Mutant notes on a minibinder for arsenite methyltransferase

The target is arsenite methyltransferase, possibly one domain of it: MSLLTTTHVCPTEISIILNNRIRRWLQNPRKILGPYIKEGMDVLEVGCGPGFFTLDMARMVGENGQVVAVDLQEGMLAKVREKIRRIGTGLNIVLHKCDEDRIGVSGNFDFVFLFYMVHEVVDKEAFFRELESLLKKDGQIYIAEPPLHVSKKAFEETVMIAGKAGFTVVDRPKRFPDKIIVLKKA
The starting template is a 94-residue minibinder: DDFFGDDDDDDIDDEDAEQMLKFAERYLRPVIRLMRELAGRDDPVSKLAMKELAKMGYRAFRKAERYARKFGKPHRLRRARRLMRRILYIYRNR

Here is the predicted structure of the unmutated complex.
Amino acid sequence: MSLLTTTHVCPTEISIILNNRIRRWLQNPRKILGPYIKEGMDVLEVGCGPGFFTLDMARMVGENGQVVAVDLQEGMLAKVREKIRRIGTGLNIVLHKCDEDRIGVSGNFDFVFLFYMVHEVVDKEAFFRELESLLKKDGQIYIAEPPLHVSKKAFEETVMIAGKAGFTVVDRPKRFPDKIIVLKKA
Amino acid sequence: DDFFGDDDDDDIDDEDAEQMLKFAERYLRPVIRLMRELAGRDDPVSKLAMKELAKMGYRAFRKAERYARKFGKPHRLRRARRLMRRILYIYRNR
């Protein structure tokens, strides 16, 4: 692993690389996802962004599993596509552009990963109902929301909405600074 | 954008400040580790990375210092200062 080739690199590019390295230290994908993702699983990631977790999840599920990564923004999916081309050859990743009001994928998933995105969903009730139809009977949903940006009250309102959609909280992992819950079907 | 969210925090309370300060301490540790990995390297990219890390560490430290003073948390302030002194030491001896 060498992020420091002999190519010409400016301070801004160095900052981006260093911030990514620090984020991986603080929000290590394998440590966060290890308790939930097993070889062969079908995983849904809603709000994948530029793919910070996406390739790690695909490596964890292996060739007999799959990651479906969804984002509203085509620009974000393009970044994931380029990342797959560069360092993710052979990973089983399906990219899907969603709409503002629908995830719009089909399937039955073992695990759904929602990182820093639920607070942006306008109709949370419809969102969780759609997730209910996509999650396997024994599947889990992991939700993390950022600190200070999402209040304790707003987070608990989201939990209540998920409950009305047929989910129950089975864990509240403590990983500072995020607010986190794990859901299963009730 | 910045690793601590938007600036401040009209409605943060004492518990929020404590959590933010703990996070700043956690942030400074990988900064120190990366600076140690780069120390002694003479290539231009490594030198630039070292400088950027020191700046990132200082920014996080300044935020921690502001919160520790605002909310009267001298123990947290001493911890942040200790970590910042390590950053400065590594940088001066790079």
Structures and outcomes alike are computed here; no change in binding has been measured.

The first mutant carries P30W. P30 sits in the binder's first helix and packs against the target's W25. Of the two, template and mutant, neither is the better predicted binder, so the template stays. W30 covers more of the target, reaching I22 and L26 as well as W25. But the binder's R33 loses its own packing on W25, and D1 now lies near the target's E120, a like charge. These losses may offset what the larger aromatic ring gains.

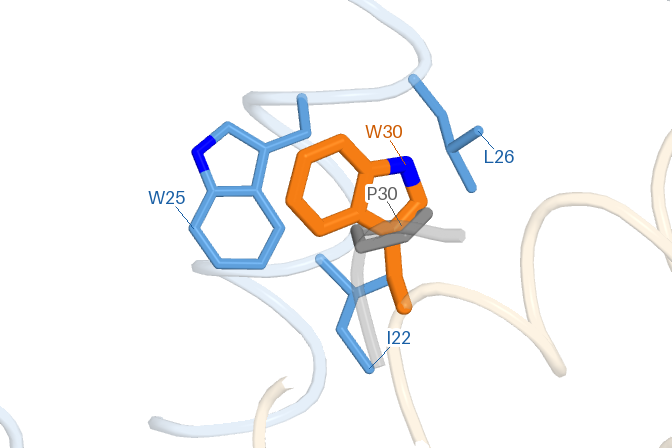
Close-up of P30W, with the old side chain in gray, the new one in orange and the target's I22, W25 and L26 in blue. These views use one predicted model apiece and draw its polar contacts as dashes; the description keeps to bonds found in a majority of the models.

Next come two changes together, Q19K and L53A. In the template, Q19 on the first helix packs on the target's F176, and L53 on the second helix packs on L18. Compared with the template, the double mutant gives equivalent predicted binding, and neither change is kept. Both new side chains make only marginal contact with their old partners. P30 picks up L26 and L38 picks up M1, which may make up for the loss. Because the changes are paired, the result doesn't show that either is neutral alone.

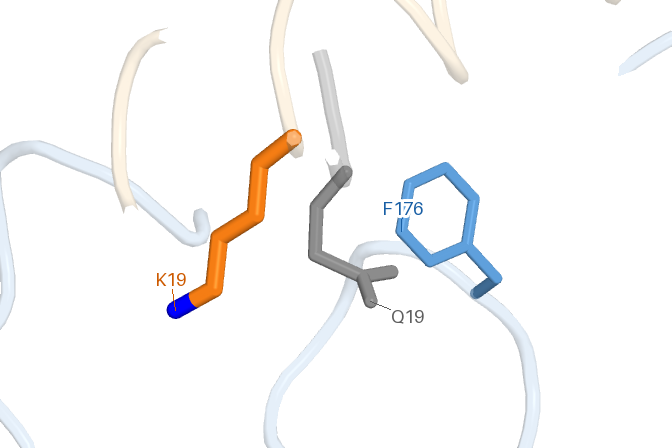
Close-up of Q19K, with the target's F176 drawn.

The next mutant combines D16V with P30F. D16, on the first helix, makes only slight contact with the target's L148, while P30 packs on W25. Should the binder carry both changes, its predicted affinity falls, and the template stands. F30 does gain contact, touching R21 and I22 as well as W25, but R33 again lets go of W25, and R26 loses a hydrogen bond to the backbone of F176. V16 has no lasting contact. Valine also removes a negative charge from a binder face near target lysines, which may contribute. The pair can't be split.

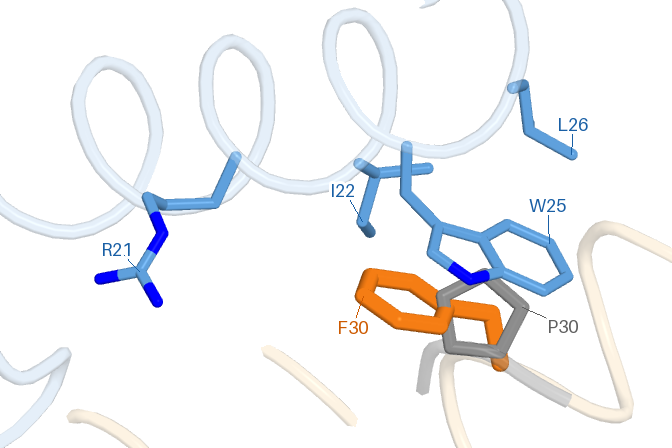
Close-up of P30F, with the target's R21, I22, W25 and L26 drawn.

E15R and M20E are tried together, both on the first helix. E15 forms a salt bridge with the target's K152, and M20 packs on L148. In this binder, the pair sharply reduces predicted binding, so both are dropped. The model finds no reliable placement for the mutant, so there are no new contacts to read. The chemistry offers a likely reason: R15 would set positive charge against K152, and E20 would set a charge against greasy L148. Which change does more harm is unknown.

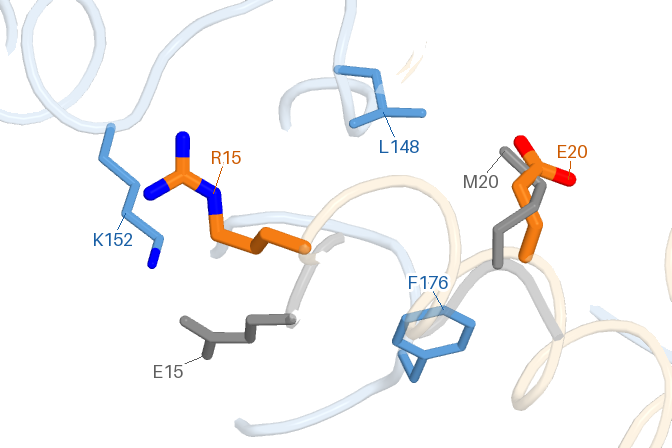
Close-up of M20E and E15R, the mutant laid onto the earlier design's pose, with the target's L148, K152 and F176 drawn.

K70R lies on the second helix, where K70 has no lasting contact with the target. Of the template and the K70R mutant, neither is predicted to bind better, and K70 is retained. R70 doesn't reach the target either. Some contacts shift elsewhere: D7 and D8 in the binder's leading loop meet H149 and L148, while R26 loses its bond to the backbone of F176. Swapping one positive side chain for another, away from the interface, would be expected to matter little.

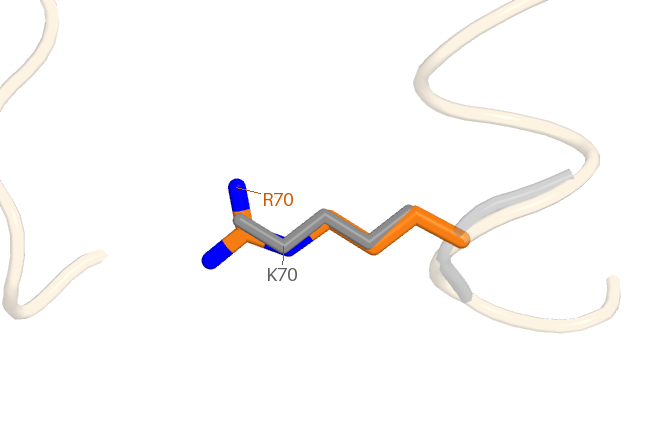
Close-up of K70R, the old binder laid onto the new pose, with no target residue close enough to be drawn.

Q19Y and A49R are made together. Q19 packs on the target's F176; A49, on the second helix, only grazes I14 and L18. Compared with the template, this mutant shows much looser predicted binding, and the template is unchanged. Y19 looks productive by itself, packing on P147, F176 and P177 and bonding to the backbone of P177 and D178. R49 packs on I14 and L18. Meanwhile R26 and Y27 both lose their packing on L26. One possible reason is that arginine is too bulky where alanine sat, but the pair leaves the blame open.

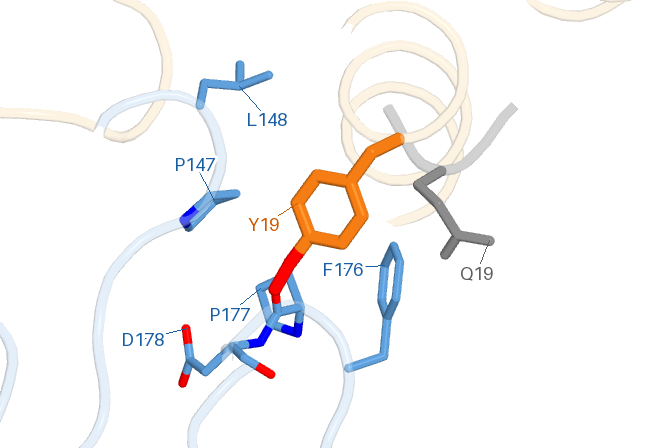
Close-up of Q19Y, with the target's P147, L148, F176, P177 and D178 drawn.

A49V now tests the same position alone. The alanine it replaces has only light contact with the target's I14 and L18. Should the binder carry A49V, its predicted affinity drops heavily, so alanine remains. V49 packs fully on I14 and L18, and Y27 even gains a hydrogen bond to N19, so the listed contacts don't explain the loss. A likely reading is that the helix sits close to the target here and has no room for a larger side chain, which would also fit the arginine result.

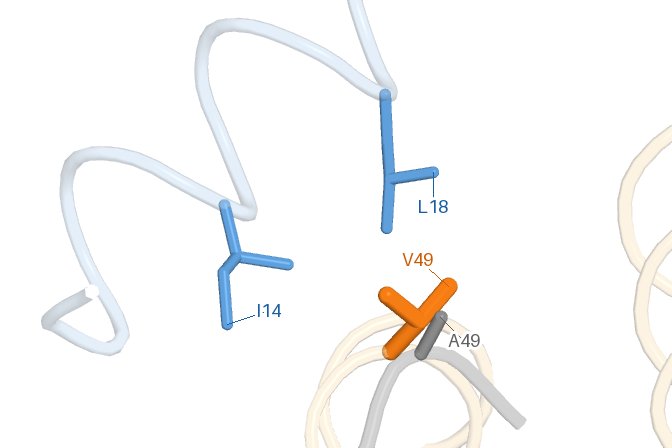
Close-up of A49V, with the target's I14 and L18 drawn.

D16S and Y27M go in together. D16 makes slight contact with the target's L148, and Y27, also on the first helix, packs on I22 and L26. In this binder, the pair reduces predicted binding, and neither is carried forward. S16 still only brushes L148. M27 keeps I22 but loses L26. Losing tyrosine's broad ring is a plausible cause, as is losing the negative charge at 16; the contacts can't rank them.

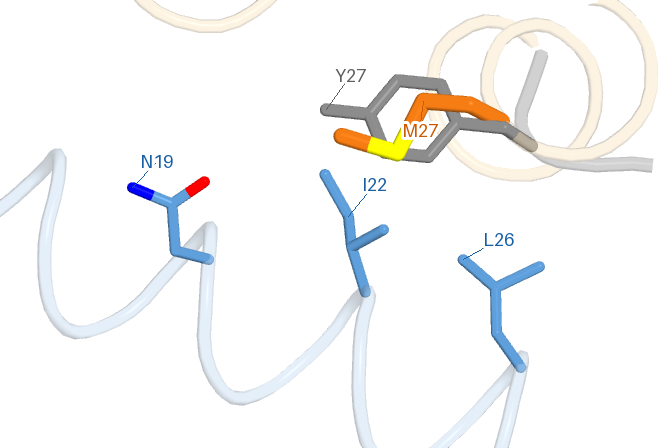
Close-up of Y27M, with the target's N19, I22 and L26 drawn.

Y27N is paired with E52I. Y27 packs on the target's I22 and L26, while E52, on the second helix, packs on I14 and hydrogen-bonds to S15. Of the two, the template is by far the better predicted binder, and it stays. The mutant has no dependable modelled position, so its contacts can't be compared. Asparagine is small and polar, a poor substitute for an aromatic ring against I22 and L26, and that may be part of the trouble. Nothing here isolates the isoleucine.

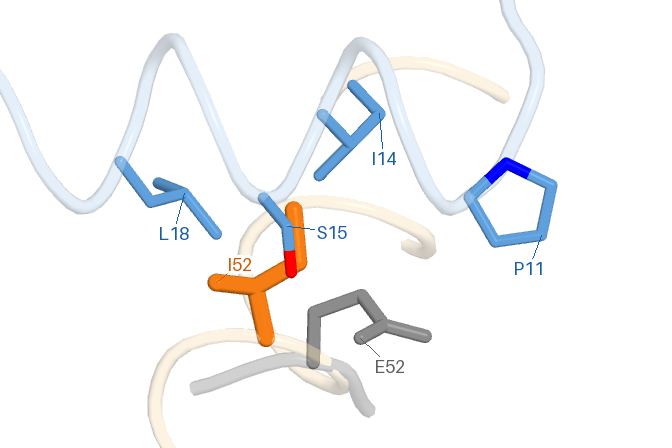
Close-up of E52I, the mutant laid onto the earlier design's pose, with the target's P11, I14, S15 and L18 drawn.

I12V is a single change in the loop before the first helix, where I12 packs on the target's L148. Compared with the template, it gives equivalent predicted binding, and isoleucine is kept. V12 no longer holds a lasting contact. P30 gains I22, while R33 loses W25. Valine is only slightly smaller and just as greasy, so a small effect is unsurprising.

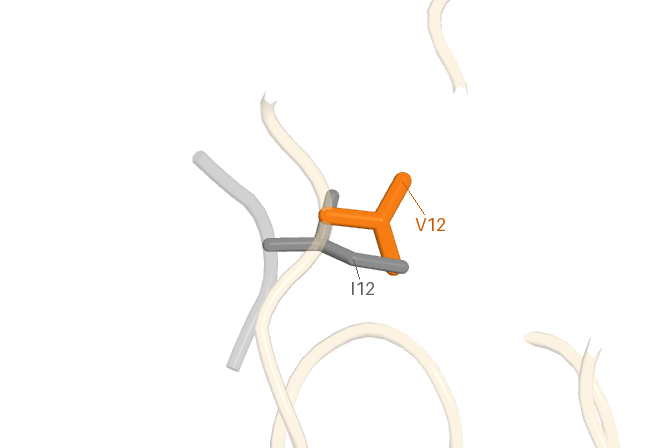
Close-up of I12V, the old binder laid onto the new pose, with no target residue close enough to be drawn.

D1F and M20F come as a pair. D1, at the start of the binder, has no lasting contact with the target; M20 packs on L148. Should the binder carry both, its predicted affinity rises, and the template now includes F1 and F20. F1 packs on the target's Y116, P146 and H149, and F20 covers P147 as well as L148. The binder's F3 also settles on Y116 and P147. Aromatic rings suit this patch of prolines and aromatic side chains, a likely reason for the gain, though the share of each change is unknown.

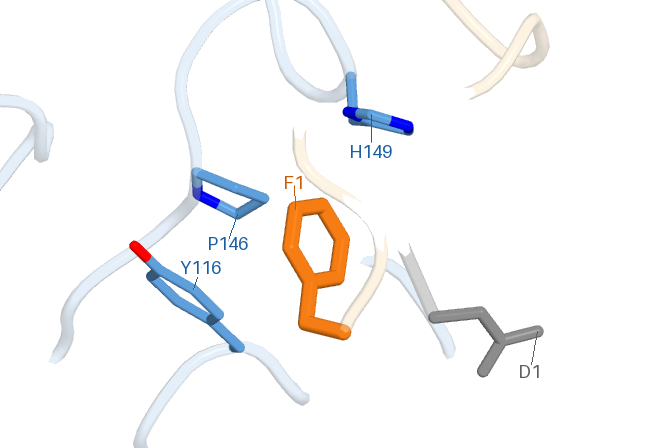
Close-up of D1F, the old binder laid onto the new pose, with the target's Y116, P146 and H149 drawn.

On this new template, D11W and D13Q are tried together in the leading loop. D11 packs on the target's K153 and forms a salt bridge with it; D13 sits at the edge of K152. In this binder, the pair reduces predicted binding, so both aspartates stay. W11 packs on L148, H149 and V150, but the salt bridge is gone and Q13 has no lasting contact. F1 also loses P146 and H149. Two negative charges have been removed beside two lysines, which probably costs more than the tryptophan returns.

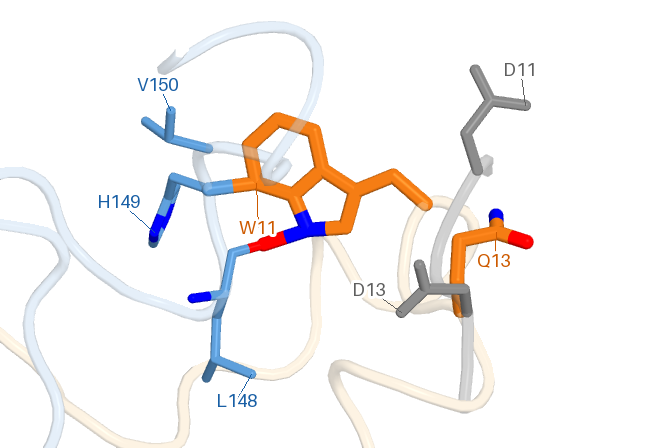
Close-up of D11W and D13Q, the old binder laid onto the new pose, with the target's L148, H149 and V150 drawn.

I12A and M56F are combined next. I12 packs on the target's L148 and S151, and M56, on the second helix, packs on L18 and N19. Of the two, the template is much the better predicted binder, and it is kept. The model can't settle the mutant against the target, so no contacts are available. Alanine strips away most of the greasy side chain at 12, and phenylalanine puts a rigid ring in place of flexible methionine at 56. Either could be at fault.

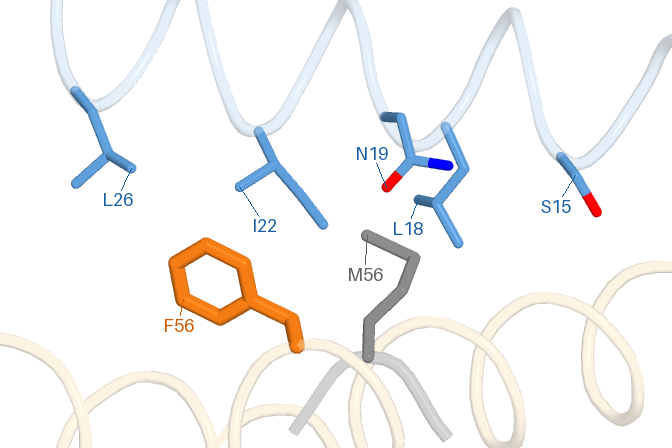
Close-up of M56F, with the target's S15, L18, N19, I22 and L26 drawn.

F3W is a single change in the leading loop, where F3 packs on the target's Y116 and P147. Compared with the template, it produces tighter predicted binding, and W3 joins F1 and F20 in the template. W3 keeps P147, adds R23, L26 and Q27, and hydrogen-bonds to Y116. A larger aromatic side chain that can also hydrogen-bond fits this mixed greasy and polar surface, and here the gain belongs to one change.

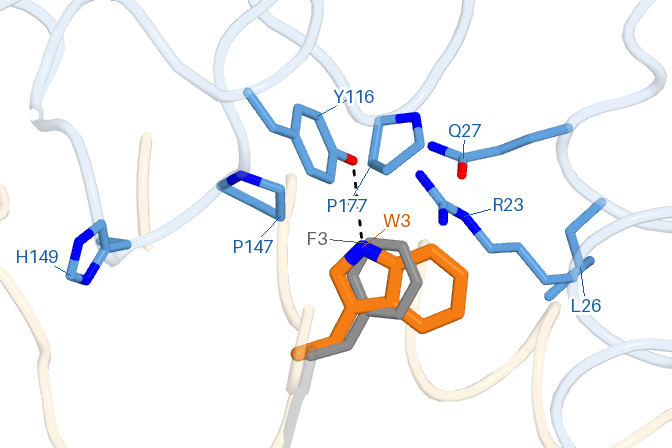
Close-up of F3W, with the target's R23, L26, Q27, Y116, P147, H149 and P177 drawn.

D11E and Y27M are tested together. D11 packs on and forms a salt bridge with the target's K153; Y27 packs on I22 and L26. Should the binder carry both, its predicted affinity falls steeply, and the template holds. E11 keeps the negative charge but bonds to S151 instead of K153. M27 still touches I22 and L26. The leading loop loosens, with D7 losing H149 and D8 losing L148. The longer acid may disturb that loop, but the pairing leaves this uncertain.

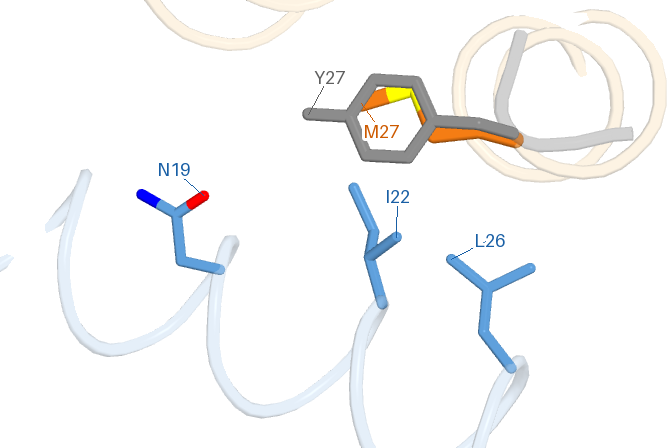
Close-up of Y27M, with the target's N19, I22 and L26 drawn.

F1D and F20W are made together, the first restoring the original aspartate. F1 packs on the target's Y116, P146 and H149, and F20 on P147 and L148. In this binder, the pair does not alter predicted binding, so both phenylalanines remain. D1 scarcely meets H149. W20 keeps P147 and moves from L148 to F176 and P177, while D16 gains a salt bridge with K152. The larger ring at 20 may compensate for the missing one at 1.

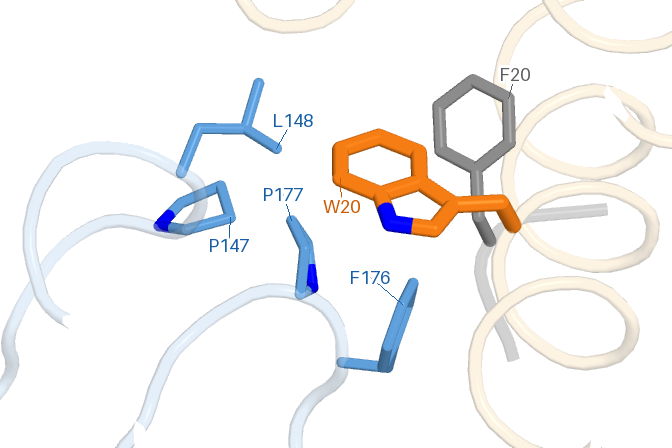
Close-up of F20W, the old binder laid onto the new pose, with the target's P147, L148, F176 and P177 drawn.

E52V is a single change on the second helix, where E52 now packs on the target's I14. Of the template and the mutant, neither is the better predicted binder, and glutamate stays. V52 packs on I14, S15 and L18. It trades a charge for a greasy surface, and the two seem to serve about equally well here.

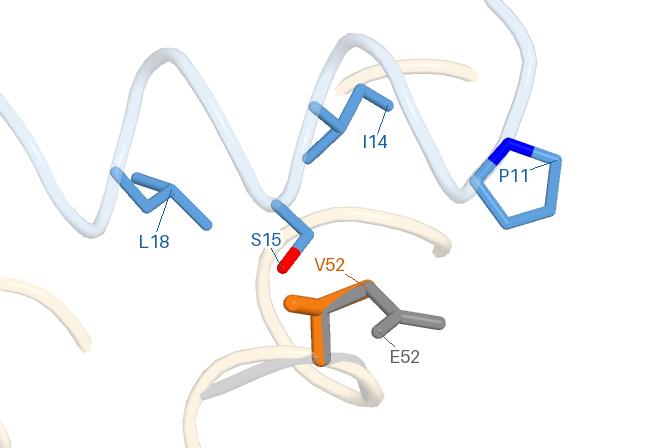
Close-up of E52V, with the target's P11, I14, S15 and L18 drawn.

D16E and P30V go in together on the first helix. D16 now hydrogen-bonds to the backbone of the target's K152 and forms a salt bridge with K179; P30 packs on I22 and W25. Compared with the template, the pair produces tighter predicted binding, and both are adopted. E16 keeps both polar contacts and also packs on S151, K152 and K179, while V30 adds L26. Some contacts with F176 and S151 are lost elsewhere. A longer acid among lysines and a greasier residue at 30 both make sense, but their shares can't be separated.

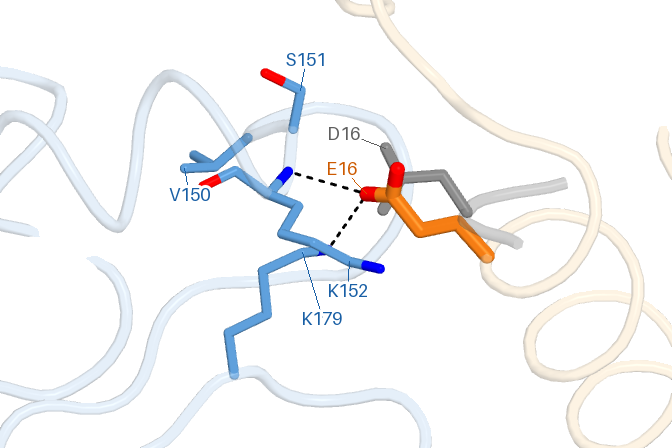
Close-up of D16E, with the target's V150, S151, K152 and K179 drawn.

This last mutant is the overall best, predicted to bind far better than the starting design. It carries D1F, F3W, D16E, M20F and P30V: FDWFGDDDDDDIDDEEAEQFLKFAERYLRVVIRLMRELAGRDDPVSKLAMKELAKMGYRAFRKAERYARKFGKPHRLRRARRLMRRILYIYRNR

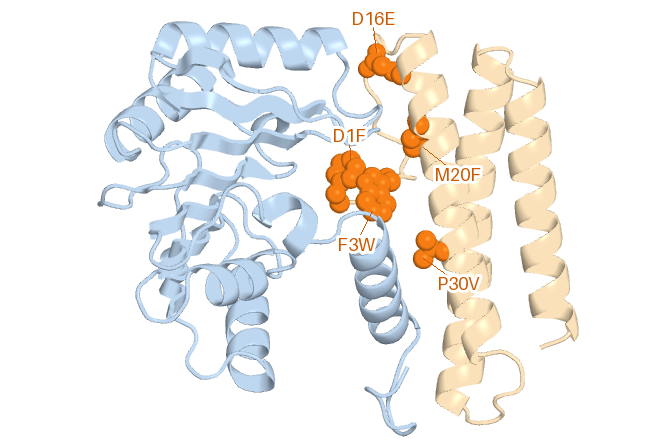
The whole final complex, with the target in pale blue, the binder in pale orange and the side chains that differ from the start as orange spheres.

What does this target want from a binder? Around Y116, P146, P147 and H149, the predictions favor aromatic side chains from the binder's leading loop and early first helix. W3 has the clearest support, having been tested alone; F1 and F20 arrived together. Beside the target's K152, K153 and K179, they favor acids: D11, D13, E15 and E16. Length may matter as well as charge, since glutamate came with a gain at 16 but with a large loss at 11, each time alongside another change.

Along the target's I22, W25 and L26, the binder does best with Y27 and a greasy residue at 30, though bulky aromatics at 30 brought no gain. Every mutant lacking Y27 did worse, always with a partner change. On the second helix, A49 should stay small, as valine alone was costly despite its added contacts. L48, L53 and M56 supply greasy contacts to P11, I14 and L18, while position 52 accepts glutamate or valine. Avoid positive charge facing the lysines, charge against L148, and bulk at 49. More contact alone doesn't ensure a better prediction.